Client: What surface does the binder cover on this bacterial 4Fe-4S dicluster domain-containing protein?

The target is: MARYGMVIDLRRCIGCDACNIGCKGENNVQTGFFWAHHIQRSDGAFPNPTYTYIPTLCNHCENPPCVEACPVTPKAIFQTEDGIVMHSAERCIGCQMCQDDCPYGVIFYNEWDEETHPAWRTEEAMDLTARVGGDVIPYSNPDPGLTYEAIRRSDIVEKCTFCHHRVQAGQLPRCVEVCPAVARVFGDLDDPESDVSRLLRENEHFVLKPEEGTNPKVFYIQQFGQKASA

The starting binder is: SEDEEEIEEIMDEQYEKLKEFKEENEDNEDLDEEEIYFRMKQLGNPIVKYIREKFDLSKEEKFEYYKRMPKILIEIFEEGR

The predicted pose of the binder on its target:
């Protein structure tokens, strides 16, 4: 049984956001937000400023406060046997307790309005789509992958799933696959021969907010003497 | 308290609204059971957001109220099955 994790090598990352854009496409994340962010900080003063860029995503924690916070039974946010923190749109009631308890700010509430949930879900819009010969609403992807509805549901939370649908099919998370700098490595933390395990063994690394006691499974490699304070 | 009574009234009104929706649609040939269920959730989920925003609830109070919502939905959906 795998225990999945990720290493982000900040020595290789170029700050291009390809990972976030790829994630939006793979998971049909609506206009107006992302399932991932970045930490961007400038330190020092002219003429010697320094810049820190850290791409972030759900840490798929070993001790996930979001799962503990979920009040429904069966839980709408839950941990799989291979350690991925998943979300069930079917079970979710949109209470946002998981969002409130996540120290990383990587759980998002999808609320309906004209800007974030376009009016294409209205009866008029659906009728218009059908009348012009379309089988699919413009915000839907007719081939979205295994974990994705054609249209994101409103009034629930959303989060990174480590692209569980891809992982179950033997593929890499989309953010790993699209990284032009090959800065992201995904694999089984319990396999000492995996690239992710080897990188963690061979390199000094850190996790975000270790004091929160969540035990993140997203690790960062940074150049010597440079660490993010997050 | 007045907040507790108001929340219970909101939940009771939502229960009746969900029950009416299910009864009006259980024989609707255009909707299968899965679609009826999701539409019931669409009626219920915004009420959770409304309660969250209107009342200054503690984390424990939120947990206790919110855990009841899916039970209400399931109870109505399973009625008469």

Consultant: Its second and third helices cover target loops around Pro71 and Cys92 to Gln96, along with neighboring Met97 and a rim of acidic residues. Every structure and binding change here comes from computation, with nothing measured at the bench.

Client: Take F63I, in the binder's third helix. Phe63 rests on target Pro71 and Met97.

Consultant: The swap is predicted to be deleterious. Isoleucine reaches the same partners, but binder Lys67 loses Pro71. A broad ring probably fills this spot better.

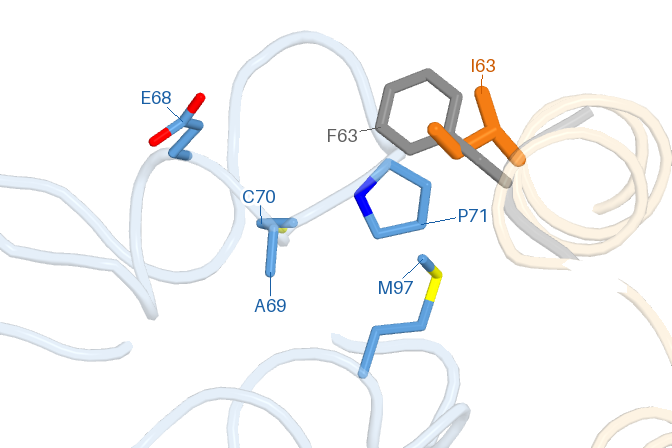
F63I near target Pro71 and Met97, with the old side chain gray, the new one orange and target residues blue. Each close-up shows one of several predicted models, with close polar atoms joined by dashes; the discussion ignores those that don't recur across predictions.

Client: What about Y37H/K41R/F63L? In the second helix, Tyr37 grazes target Glu90, while Lys41 lies against it and hydrogen-bonds to the Glu90 and Cys92 backbone.

Consultant: This mutant is predicted to bind far worse. No reliable pose emerges, so the responsible swap is unclear.

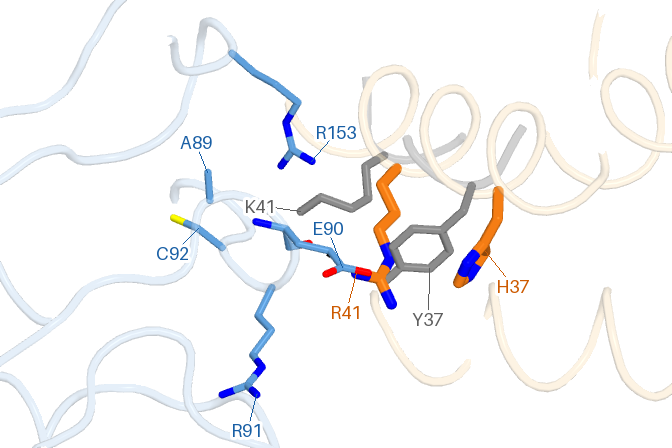
K41R and Y37H near target Glu90 and Cys92.

Client: And Y37Q/K41E/V48M? That adds a change at Val48, which sits on target Ile93 and Cys95.

Consultant: It is strongly disfavored by the calculation, and its placement is uncertain. Glutamate cannot donate lysine's hydrogen bonds and may repel target Glu90, though the other swaps could contribute.

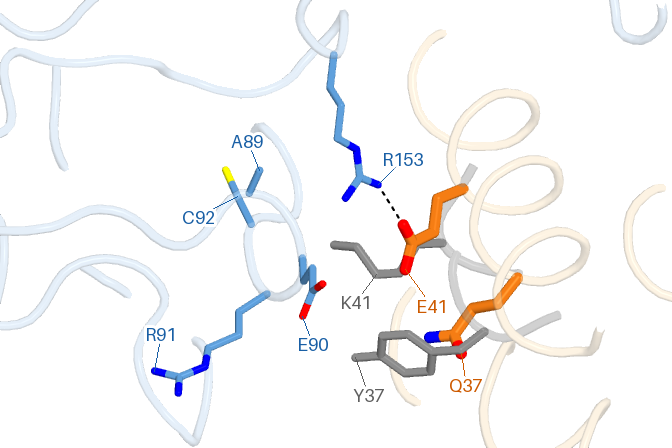
K41E and Y37Q near target Glu90 and Cys92.

Client: Suppose Y37N alone replaces the tyrosine that grazes target Glu90.

Consultant: That is predicted to be neutral. Asparagine makes no lasting contact, and binder Lys41 and Asn45 lose their bonds to the target's Cys92 backbone. The tyrosine seems dispensable here.

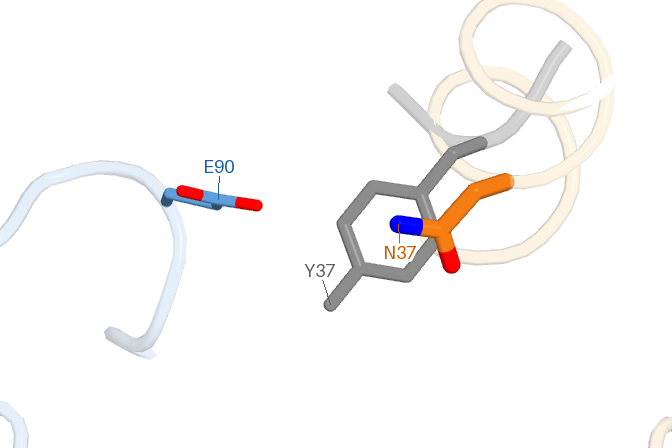
Y37N beside target Glu90.

Client: How about Q42R/K49R/Y66F? Gln42 has no stable partner, Lys49 meets target Tyr109 and Glu111, and third-helix Tyr66 covers target Pro71, Cys95 and Met97.

Consultant: Together they are predicted to boost binding greatly, and this mutant becomes the baseline. Arg42 forms a salt bridge with target Asp113, Arg49 and Phe66 keep their predecessors' partners, and binder Tyr37 bonds to the target's Glu90 backbone. Added positive charge may suit the acidic rim, and shedding a hydroxyl may suit the nonpolar patch, but neither effect is isolated.

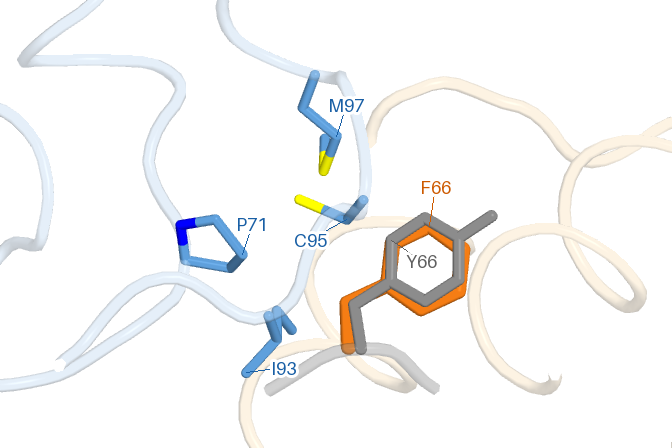
Y66F among target Pro71, Ile93, Cys95 and Met97.

Client: From there, consider K41E/V48A/F63E/F66M. Lys41 now bonds to the target's Ala89 and Cys92 backbone, Val48 touches target Ile93 and Cys95, and both phenylalanines cover target Pro71 and Met97.

Consultant: Expect sharply reduced affinity. The complex has no dependable arrangement. Plausibly, removing both rings and adding acids is a poor match for a greasy patch with acidic surroundings.

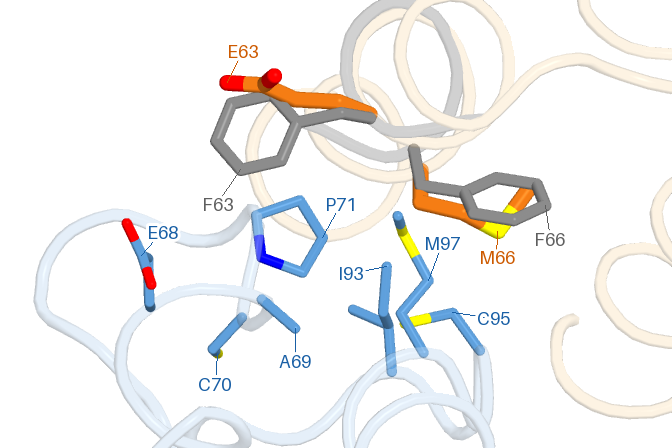
F63E and F66M, overlaid on the earlier pose, near target Pro71 and Met97.

Client: What of E34A/F38Y/R52H, all in the second helix? Glu34 pairs with target Arg153, and Phe38 touches target Ala89, Glu90 and Arg153. Arg52 bonds to the target's Cys95 backbone, leans on Gln96 and pairs with Asp100.

Consultant: The calculation heavily disfavors it and yields no trustworthy pose. Histidine lacks arginine's reach and steady charge, making R52H a suspect, though only one of three.

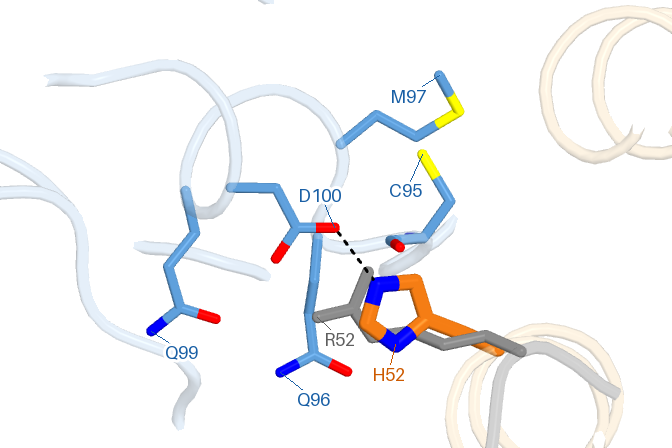
R52H near target Cys95, Gln96 and Asp100.

Client: And E34M/Y37K/R42E? The old residues engage target Arg153, the Glu90 backbone and Asp113, respectively.

Consultant: Predicted binding is essentially unchanged, so the baseline stays. None of the replacements holds a contact, and binder Pro70 loses target Ile93. These peripheral interactions appear optional, even the Arg42 salt bridge.

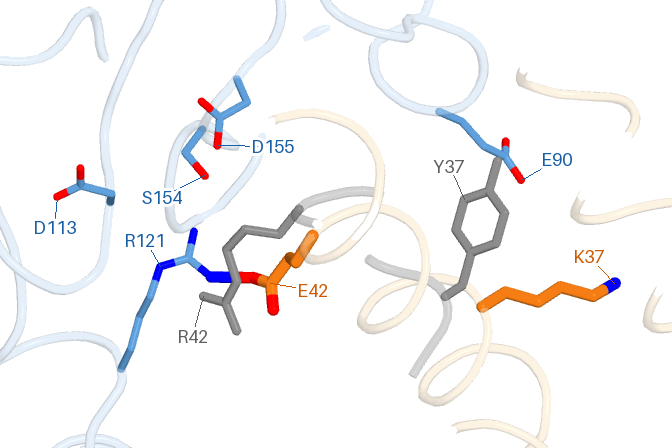
R42E and Y37K near target Asp113 and Glu90.

Client: Take R42N/K59F/F66L. Arg42 pairs with target Asp113, third-helix Lys59 pairs with target Asp101, and Phe66 covers the nonpolar patch.

Consultant: This is predicted to diminish binding severely, with no settled pose. Since position 42 tolerated a charge reversal, losing Lys59's charge or Phe66's ring seems the likelier cause.

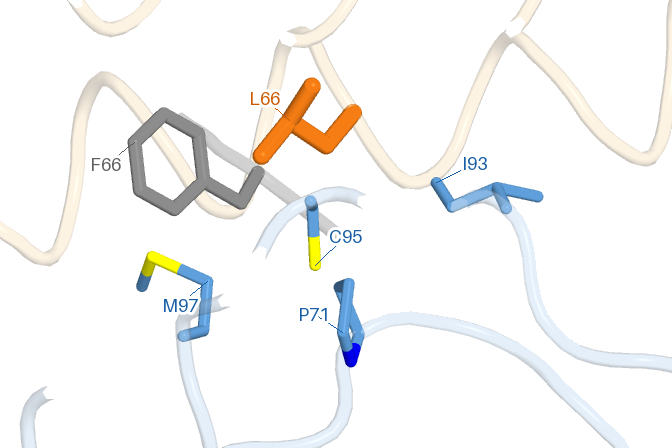
F66L among target Pro71, Ile93, Cys95 and Met97.

Client: What about F38Y/K59R/K67R/P70G? Phe38 touches target Ala89, Glu90 and Arg153, and Lys59 pairs with target Asp101. Along the third helix, Lys67 meets target Pro71, and Pro70 meets target Val72 and Ile93.

Consultant: The combination is expected to enhance affinity and becomes the baseline. Tyr38 keeps only Arg153, both arginines retain the lysines' partners, and Gly70 merely brushes its neighbors. The contacts don't explain the gain, and no single swap can take credit.

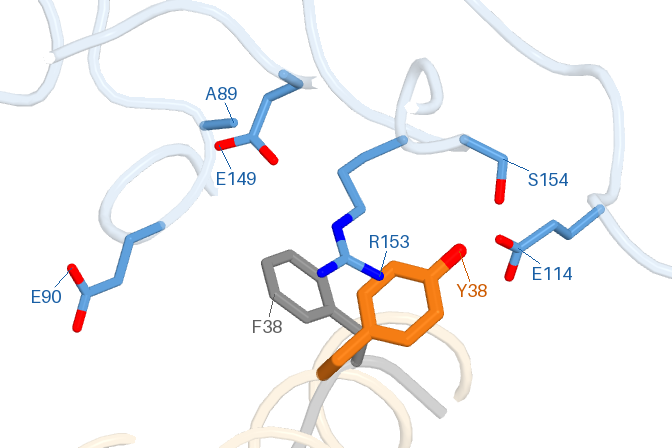
F38Y near target Ala89, Glu90 and Arg153.

Client: Consider Y37W/R52E/I74S. Tyr37 lies against target Glu90 and bonds to its backbone, Arg52 grips target Cys95, Gln96 and Asp100, and third-helix Ile74 has no regular partner.

Consultant: It is predicted to be highly deleterious. Trp37 keeps the backbone bond and Ser74 stays free, but Glu52 loses all of the arginine's contacts. Binder Asn45 and Pro46 also release target Asp155, and Val48 releases target Cys95, although binder Arg59 and Phe66 gain some packing. Repulsion between Glu52 and target Asp100 is a plausible cause.

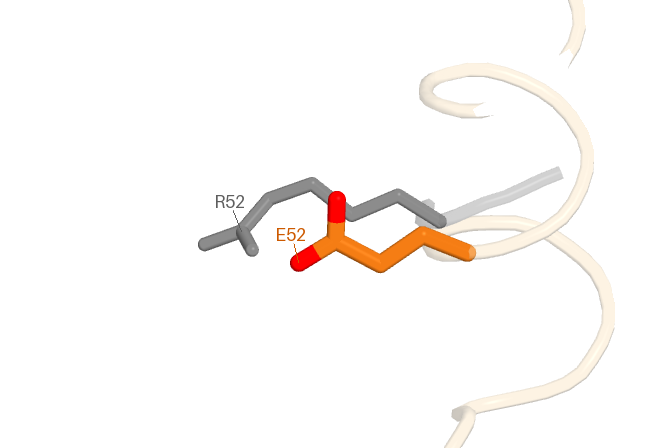
R52E, with the old binder overlaid on the new pose and no target residue close enough to draw.

Client: And G44H by itself? Gly44, in the second helix, makes no consistent contact.

Consultant: That swap is favored by the calculation and joins the baseline. Histidine settles against target Ile93, probably covering nonpolar surface that glycine cannot reach.

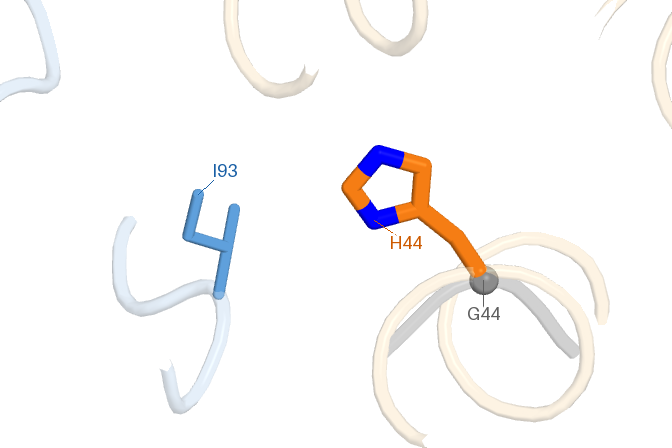
G44H beside target Ile93.

Client: How does V48A/R49Y/R52Y/F66L fare? Val48 touches target Cys95, Arg49 meets target Tyr109 and Glu111, Arg52 holds target Cys95, Gln96 and Asp100, and Phe66 covers the nonpolar patch.

Consultant: Much worse binding is predicted, and the pose is unresolved. Smaller nonpolar side chains and lost positive charges could both contribute.

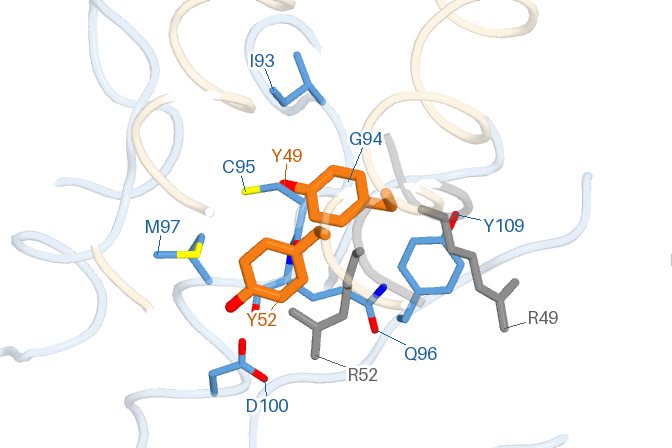
R49Y and R52Y, overlaid on the earlier pose, near target Tyr109, Gln96 and Asp100.

Client: Take R42N alone. In this baseline, Arg42 only skims target Asp113, Ser154 and Asp155.

Consultant: The calculation shows no real preference, so arginine stays. Asn42 hydrogen-bonds to target Glu114, while binder Glu34 comes near the like-charged target Glu149. Position 42 again looks tolerant.

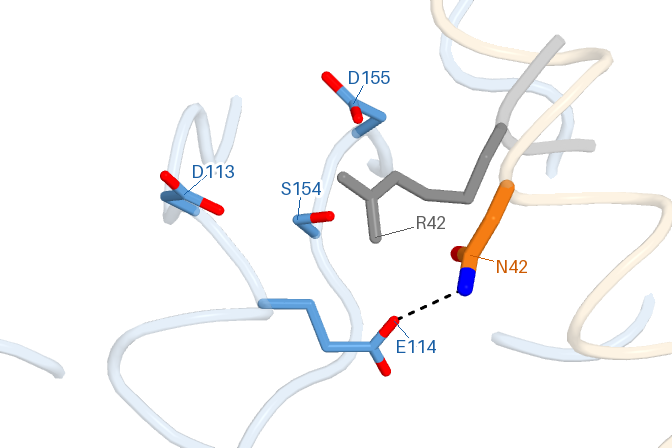
R42N near target Asp113, Glu114 and Asp155.

Client: What about K41Q? Lys41 bonds to the target backbone at Ala89, Glu90 and Cys92.

Consultant: It is predicted to be neutral, and the baseline keeps lysine. Glutamine preserves those bonds and adds one to target Arg153. Hydrogen bonding apparently matters more than positive charge here.

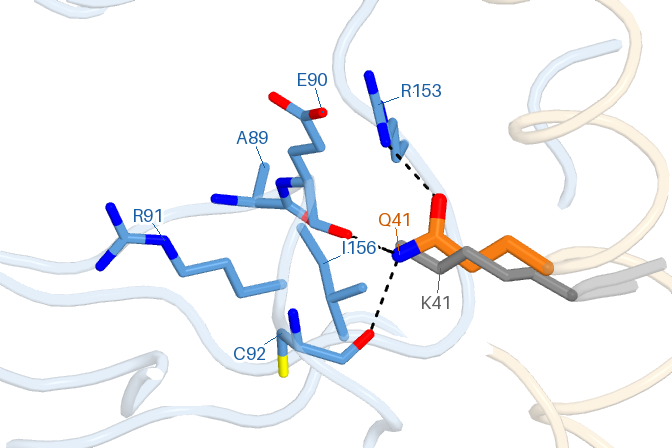
K41Q near target Ala89, Glu90, Cys92 and Arg153.

Client: And Y37K/Y38Q/N45L/K62I? The tyrosines lie on target Glu90 and Arg153. Second-helix Asn45 bonds to the target's Cys92 and Asp155 backbone and touches Ile93, while third-helix Lys62 meets target Met97 and Asp100.

Consultant: Affinity is expected to fall steeply, and no credible pose remains. Leucine cannot make asparagine's side-chain hydrogen bonds, and isoleucine cannot form a salt bridge. Either could matter, as could losing the Tyr38 ring.

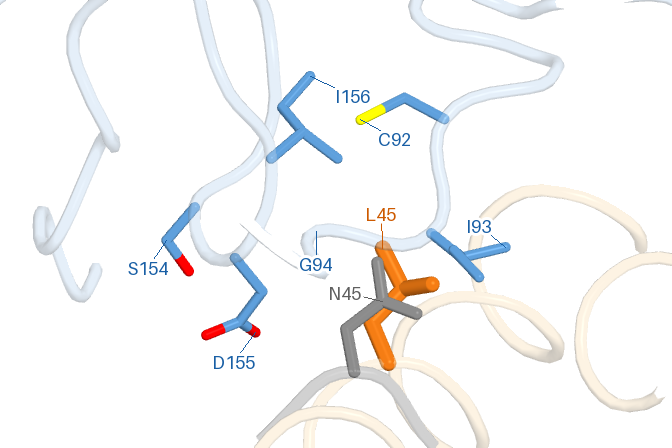
N45L near target Cys92, Ile93 and Asp155.

Client: Consider M69L. Third-helix Met69 initially touched target Ile93 but has no persistent contact in this baseline.

Consultant: Little changes in predicted binding, so methionine stays. Leucine also finds no partner. Binder His44 loses target Ile93 without an evident cost, so that contact may not fully explain the histidine's benefit.

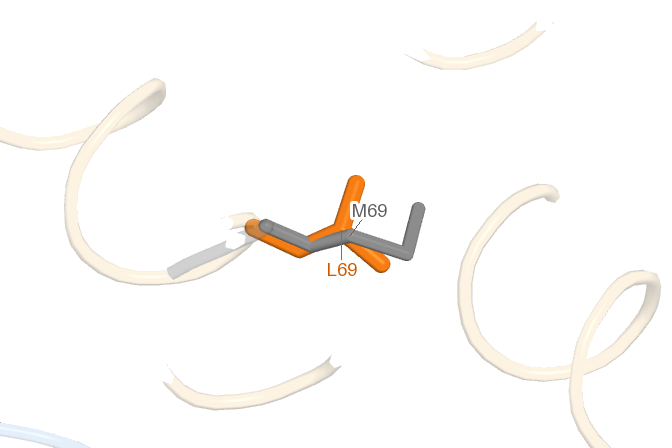
M69L, with no target residue close enough to draw.

Client: Which design comes out best overall?

Consultant: The one carrying F38Y/Q42R/G44H/K49R/K59R/Y66F/K67R/P70G. It is predicted to bind far better than the start, with a confidently modelled interface.

Its sequence is: SEDEEEIEEIMDEQYEKLKEFKEENEDNEDLDEEEIYYRMKRLHNPIVRYIREKFDLSREEKFEYFRRMGKILIEIFEEGR

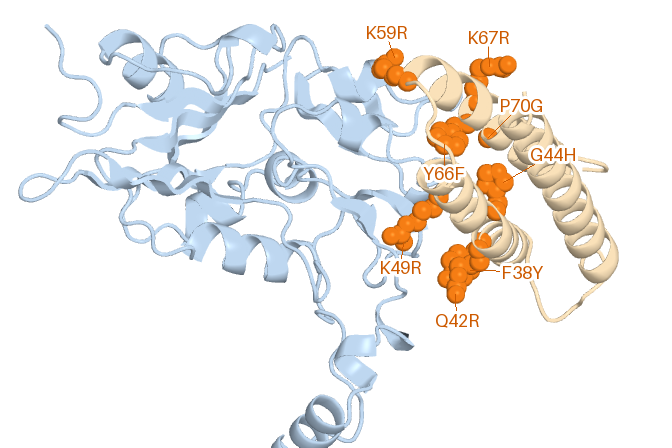
The final complex, with the target pale blue, the binder pale orange and side chains that differ from the start as orange spheres.

Client: So what does this target want from a binder?

Consultant: The predictions favor a nonpolar center edged with hydrogen bonds and positive charge. Binder Phe63 and Phe66 cover target Pro71 and Met97, Val48 meets target Cys95, and histidine at 44 beats glycine beside target Ile93. Lysine or glutamine at 41, along with Asn45, bonds to exposed target backbone. Binder Arg49, Arg52, Arg59 and Lys62 pair with the target's acidic Glu111, Asp100 and Asp101. Binder positions 34, 37, 42 and 69 look more forgiving.

The predictions argue against losing the rings at 63 and 66, putting acids at 41 or 52, or replacing Arg52 or Asn45. Only the warning at 63 rests on a single swap; the others are inferred from combined mutants.